# A minibinder on the helices of CCR4-NOT subunit 9

The starting design is a helical minibinder of 63 residues, lying against a largely helical surface of CCR4-NOT transcription complex subunit 9 from flowering plants (Mesangiospermae).

Target sequence: MQVDDHEVIAYLLSTEIIPLCLRTMDLGSEISKTVSTFIVQKIILDDAGLKYICATRERFFALANVLAQMLEGLVEQPSPRLLKHIIRCYLRLTDNPSACHALRTHLPTVLRDGTFNDFLEKDLTTRLWLHQMLHNIAMANSGGGAPHTGLNRIMGM

Starting binder: MSKLEKIKEILSTDQNKLTEKQLLKEIEEVRNSPEGKRKYKNEDEITEGALEGIWRKILKLAQ

Predicted starting complex, target first:
């Protein structure tokens, strides 16, 4: 059990680590983007991190916009590792019903139109995460699909 | 320099070469570790292990 990690993540959320990661994801080298995206991924995998990011529209779109910007860059300069961790972040965001609903319109079309098919054929794990993410978004769009128990009542899904 | 300031430097855009050096160092640590030799069989897996290592170091610095 990683109880110590959860307490440390709560501390990290009280600092400016998330804004720093977002700035590095926006302006950094490919390596710096990959490291900072991975750190954000680890933080939002904790429920407190997801809650923090999804607590306001401003915080959610600060992350979602930089993820989308990085994806656009991958069309011209591919990075399979960065793509993997971007998709992991999007998948985690779909665990929040409001964020999942927002992704119906905000998710970049390059994740739906086959742009990255060559990379996804070579990486079964990332392909499965993308499919699960798209499934979660589709269930939110149908308004009554497989329930994410408890969250349907909160989010009016 | 405070522990939090050390974490911030890892993530600074002005520190791109430092971030690259830190990742390369972590890759070598993972490759040479007994667990890494047993657990990771290719360079992709070693690099993912190095990302985990950087995360564990951030957790330790914050504690």
């Amino acid at each position: 059990m990683q109880v110590d990690d959860h307490e440390v993540i709560a501390y990290l959320l009280s600092t400016e680590i998330i804004p720093l990661c977002l700035r590095t994801m926006d302006l950094g080298s490919e390596i710096s983007k990959t490291v900072s995206t991975f750190i954000v991924q680890k933080i939002i995998l904790d429920d407190a991190g997801l809650k923090y990011i999804c607590a306001t529209r401003e915080r959610f779109f600060a992350l979602a916009n930089v993820l989308a910007q990085m994806l656009e860059g991958l069309v011209e300069q591919p990075s399979p590792r960065l793509l993997k961790h971007i998709i992991r972040c999007y998948l985690r965001l779909t665990d929040n019903p409001s964020a999942c609903h927002a992704l119906r319109t905000h998710l970049p079309t390059v994740l739906r139109d086959g742009t990255f098919n060559d990379f996804l054929e070579k990486d079964l794990t990332t392909r499965l995460w993308l499919h699960q993410m798209l499934h979660n978004i589709a269930m939110a769009n149908s308004g009554g699909g497989a329930p994410h128990t408890g969250l349907n009542r909160i989010m009016g899904m | 320099m405070s522990k939090l300031e050390k974490i911030k430097e890892i993530l600074s855009t002005d520190q791109n070469k430092l971030t690259e050096k830190q990742l390369l160092k972590e890759i070598e640590e993972v490759r040479n570790s007994p667990e890494g030799k047993r657990k990771y069989k290719n360079e992709d897996e070693i690099t993912e292990g190095a990302l985990e290592g950087i995360w564990r170091k951030i957790l330790k610095l914050a504690q």

Binder helix 4 supplies most of the interface, running from target R81 and H85, across V35 and F38, to a hydrophobic patch around L12. Helix 1 lies along the target between T15 and T24, while the start of helix 2 meets target I31. All structures here are predicted, and the binding outcomes are computed from them rather than measured. Each trial mutates the current lead, the best design up to that point.

## The middle of helix 4

The first trial is E52→L, and the variant shows sharply reduced predicted binding. Binder E52 rests against target F38 and forms a salt bridge with K42. Leucine offers a nonpolar surface but no charge, and the variant has no reliable placement on the target, which suggests that the ion pair matters.

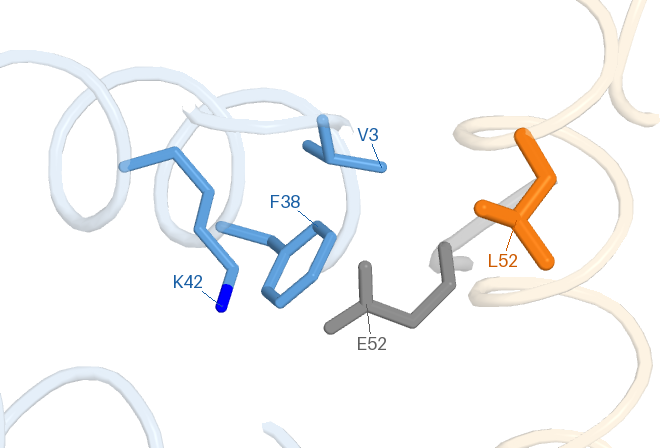
E52→L beside target V3, F38 and K42, with the old side chain in gray, the new one in orange and target residues in blue. Here and below, any dashes link polar atoms that lie close in one sampled model; the discussion ignores those that don't recur across predictions.

The effect of T47→I/L51→F/A62→P on predicted binding is strongly negative. Binder I47 still lies against target R81, and F51 extends leucine's contacts with target V35 and F38 to T34, R81 and H85. P62, however, loses alanine's hold on target Y11 and L12, and helix 1 sheds contacts too. Proline in a helix is a natural suspect, though this trial cannot separate the mutations.

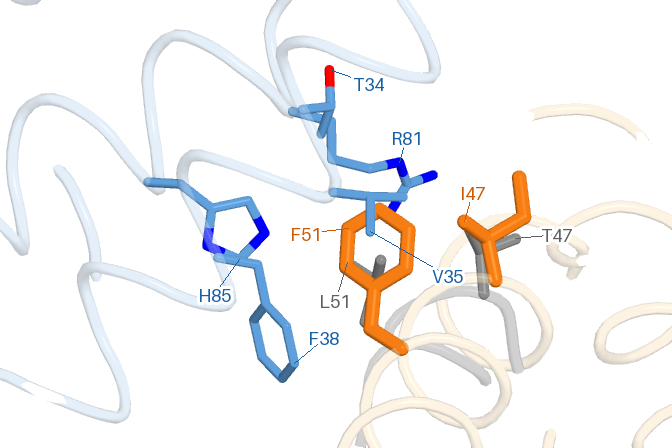
L51→F and T47→I with target T34, V35, F38, R81 and H85.

For E20→W/L51→W, the bottom line is much poorer predicted binding. In the current lead, binder E20 touches target I31, and L51 sits on target V35 and F38. With both tryptophans, no convincing complex emerges. Crowding is plausible, but it could arise at either site.

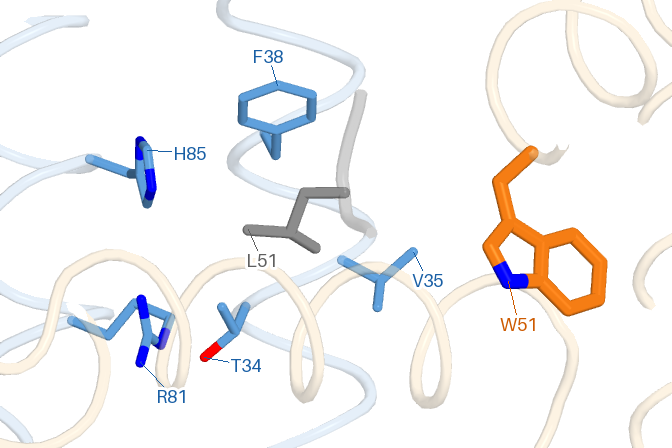
L51→W, overlaid on the earlier pose, with target T34, V35, F38, R81 and H85.

## Helix 1 and the face of helix 4

In the L4→Q variant, predicted recognition of the target is about equal to that of the current lead. Glutamine leans on target T15 just as leucine does, and binder L23 picks up target V35. Position 4 apparently does not need a hydrophobic side chain. The mutation is not kept.

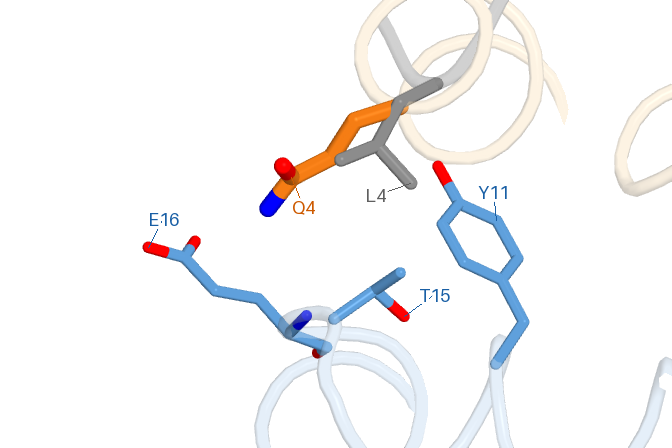
L4→Q near target Y11, T15 and E16.

The L51→V variant shows greatly reduced binding in the prediction. Leucine's contact with target V35 and F38 gives way to a complex too uncertain to interpret. Valine is shorter, branches at the β carbon and is less comfortable in a helix, so hydrophobicity alone seems insufficient here.

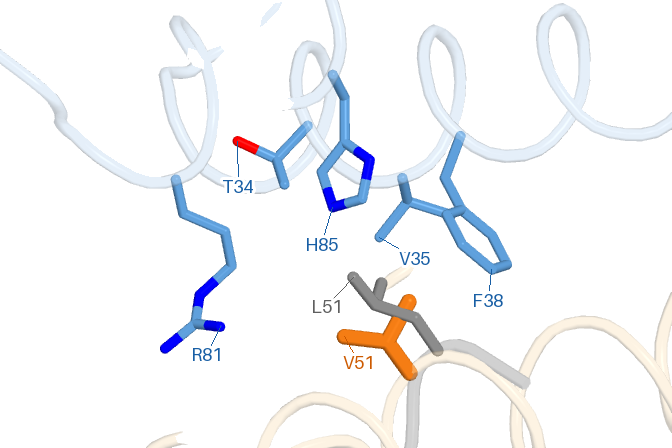
L51→V, overlaid on the earlier pose, among target T34, V35, F38, R81 and H85.

The computed effect of I7→G on binding is roughly neutral. Binder I7 only grazes target I17, and glycine makes no lasting contact. Binder K8 loses its salt bridge to target E16 and L4 leaves target T15, while binder N16 gains a backbone hydrogen bond to target S32 and L23 meets target V35. These shifts may offset each other, and I7 stays.

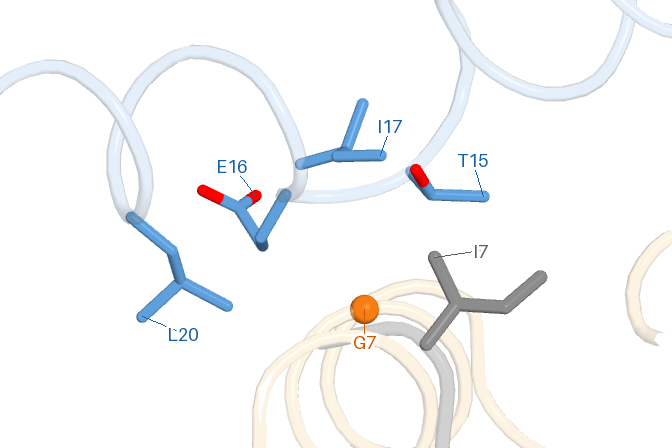
I7→G with target T15, E16, I17 and L20, the old binder superimposed on the new pose.

K8→A/E48→N comes down to poorer predicted binding. Binder K8 pairs with target E16, whereas alanine merely brushes target L20. Binder E48 makes a salt bridge to target R81 and a hydrogen bond to H85, whereas the shorter, neutral asparagine hardly reaches target F38 and H85. Each mutation removes an ion pair, so either could account for the decline.

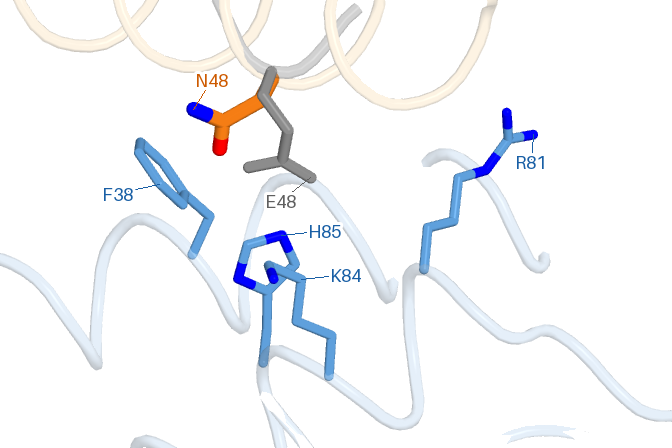
E48→N with target F38, R81, K84 and H85.

With L4→E/L51→F/G53→E, predicted recognition improves over the current lead, and all three mutations are carried forward. The ring of binder F51 covers target I31, T34 and R81 as well as the V35 and F38 that leucine reaches. Binder E4 stays against target T15 and adds a hydrogen bond to the backbone of target E16, while E53, like the glycine before it, has no stable partner. Binder E48 also gains a salt bridge to target K84.

The broader aromatic contact is an attractive explanation, but the new hydrogen bond may contribute, and replacing glycine may steady helix 4.

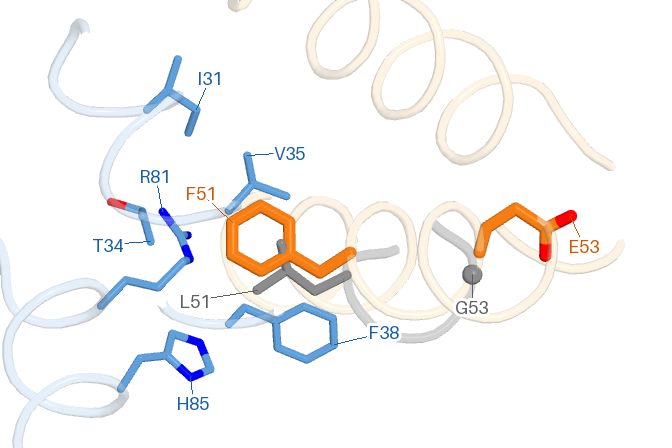
L51→F and G53→E with target I31, T34, V35, F38, R81 and H85.

The T13→M/F51→H variant shows far weaker predicted binding. Binder M13 touches target L20, as threonine does in the current lead. H51 keeps most of phenylalanine's neighbours and hydrogen bonds to target H85, but loses target I31. Nearby, binder E48 lets go of target K84 and H85, and T47 of target R81. A polar ring may suit this patch poorly and compete with E48, although the methionine could share the blame.

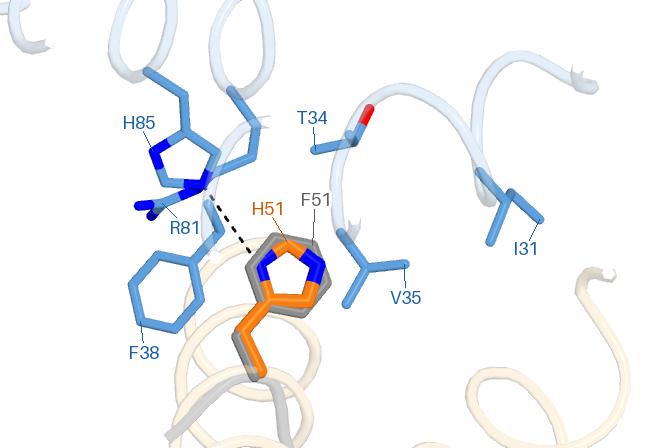
F51→H among target I31, T34, V35, F38, R81 and H85.

## The two ends of helix 4

I58→W has a strongly negative effect on modelled binding. Binder I58 nestles against target L12, and with tryptophan the binder finds no dependable docking position. The likely reading is that the space suits an aliphatic side chain and cannot take an indole.

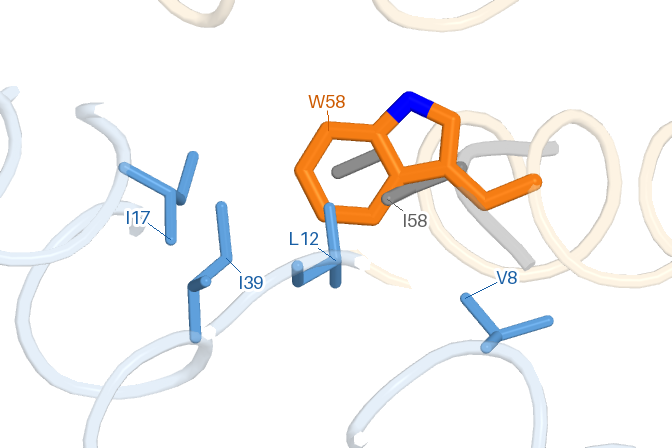
I58→W with target V8, L12, I17 and I39.

The bottom line on T47→I is improved predicted binding, and this variant becomes the current lead. Both side chains lie against target R81, so the contacts alone do not explain the gain. Isoleucine may better match the aliphatic stem of the arginine, and it generally favors a helix more than threonine does.

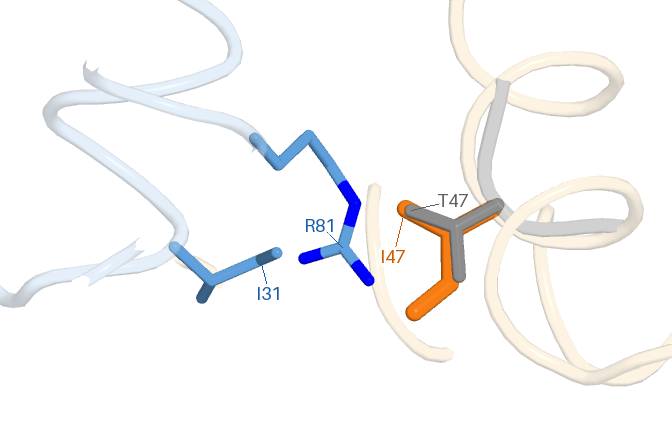
T47→I beside target I31 and R81.

In the A62→P variant, predicted recognition is far poorer than in the current lead. Alanine tucks against target Y11 and L12, and proline holds neither. Distant contacts also go, including binder L11 with target I17. Lacking an amide hydrogen, proline probably distorts the end of helix 4. That could also explain the T47→I/L51→F/A62→P result, since the current lead carries the other two mutations.

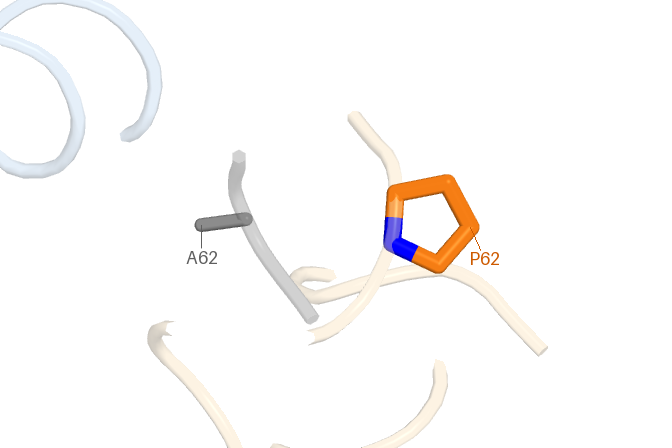
A62→P, the old binder superimposed on the new pose, with no target residue near enough to draw.

The I47→W variant shows much reduced computed binding. Tryptophan keeps target R81 and reaches I31 as well, but helix 1 rearranges its contacts: binder E4 loses a backbone hydrogen bond to target Y11, and binder K8 and L11 replace T13 against target L20. The large ring may be nudging the whole binder out of its preferred position.

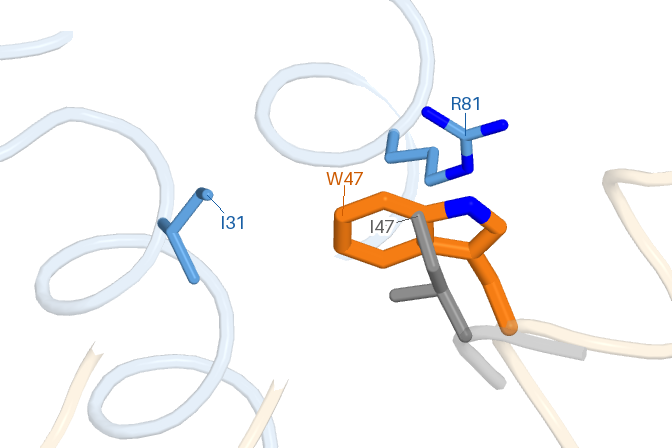
I47→W beside target I31 and R81.

## The start of helix 2 and the patch around binder W55

The predicted effect of E20→H on binding is negative. In the current lead, binder E20 hydrogen bonds to target S29, lies against I31 and makes a backbone hydrogen bond to S32. Histidine only skims those residues, perhaps because its ring cannot reproduce the reach and geometry of the carboxylate.

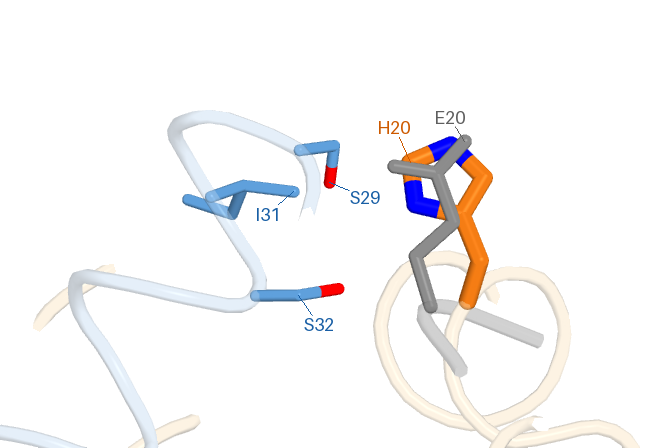
E20→H with target S29, I31 and S32.

For W55→Q, the prediction is much poorer binding. Binder W55 spreads across target I9, L12, F38, K42 and I43, a mostly nonpolar surface well suited to an indole. With the smaller, polar glutamine there is no trustworthy bound arrangement, as one would expect if W55 is an anchor.

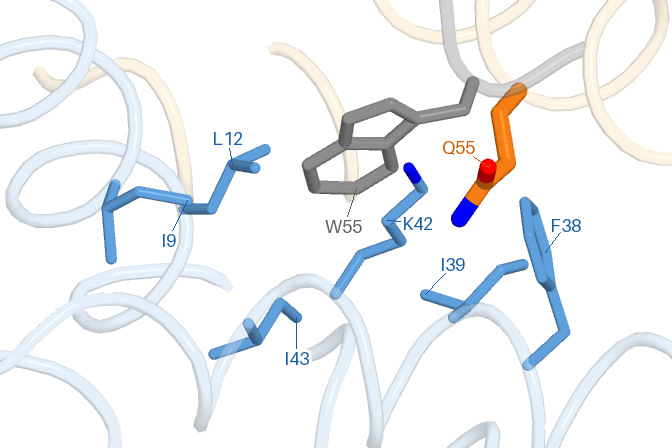
W55→Q, overlaid on the earlier pose, with target I9, L12, F38, I39, K42 and I43.

With E20→R, modelled recognition falls far below that of the current lead. Arginine keeps none of glutamate's contacts with target S29, I31 and S32. Elsewhere, binder T13 and L18 leave target L20, and binder E4 comes close to the like charge of target E16, although binder K8 pairs with that glutamate. Taken with the histidine result, this suggests that the site prefers glutamate's size and hydrogen bond acceptors.

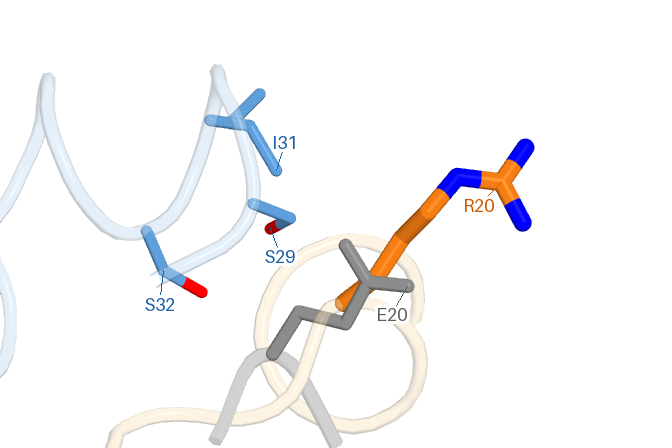
E20→R with target S29, I31 and S32.

## Helices 1 and 2 and the rim of the interface

The D14→V/L23→V variant shows greatly improved predicted binding and becomes the current lead. Binder D14 has no consistent partner, whereas V14 settles against target I17 and L20. V23 retains leucine's contacts with target I31 and V35. Along helix 1, binder K3 and E4 give up contacts, while I7, I10 and Q15 engage target T15, Y11 and L20, respectively. Replacing a charge with a nonpolar group beside a hydrophobic patch is the likelier cause, but neither mutation is tested alone.

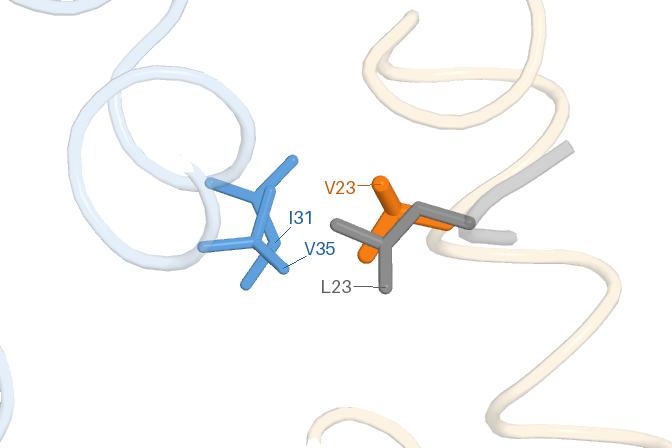
L23→V beside target I31 and V35.

The effect of L24→R/A62→V on predicted binding is about neutral, and neither mutation is kept. Binder L24 has no regular contact, and arginine just skirts target I31. V62 keeps alanine's contacts with target Y11 and L12 and adds V8, which binder Q63 now touches too. The extra contact at the rim brings no evident net gain.

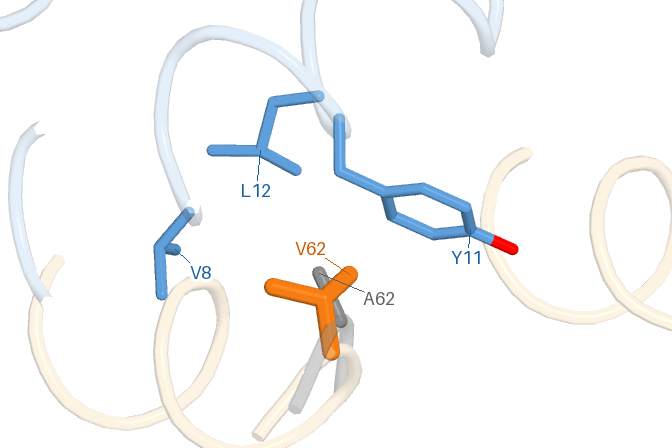
A62→V with target V8, Y11 and L12.

## The interface as a whole

The best design overall is L4→E/D14→V/L23→V/T47→I/L51→F/G53→E. It is predicted to bind far better than the starting design, and its interface is modelled with confidence.

Final binder: MSKEEKIKEILSTVQNKLTEKQVLKEIEEVRNSPEGKRKYKNEDEIIEGAFEEIWRKILKLAQ

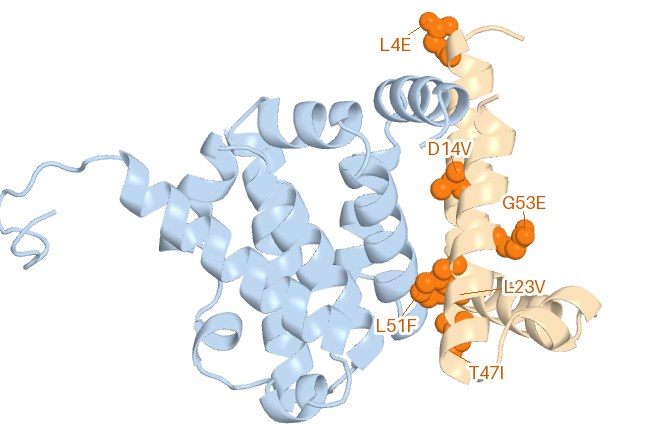
The whole final complex, with the target in pale blue, the binder in pale orange and side chains that differ from the start as orange spheres.

The predictions favor a hydrophobic stripe along binder helix 4, with each side chain sized to its site. Isoleucine at 47 lies against target R81, phenylalanine at 51 covers the surface around target V35 and F38, and tryptophan at 55 spans target I9, L12, I39, K42 and I43. Binder I58, L59 and a small residue at 62 extend the stripe toward target V8, Y11 and L12. Acidic residues flank it, with binder D44 and E48 facing target R81, E48 also reaching target K84 and H85, and E52 pairing with target K42.

Beyond helix 4, the predictions favor glutamate at binder position 20, beside target S29, I31 and S32. They also favor nonpolar side chains at binder 11 and 14 for the patch around target I17, and at 23 for target I31 and V35. Binder positions 4 and 7 appear tolerant in the starting design. The changes to avoid are proline at 62, tryptophan at 47 or 58, valine and possibly histidine at 51, a smaller polar residue at 55, and loss of the glutamate at 20 or 52.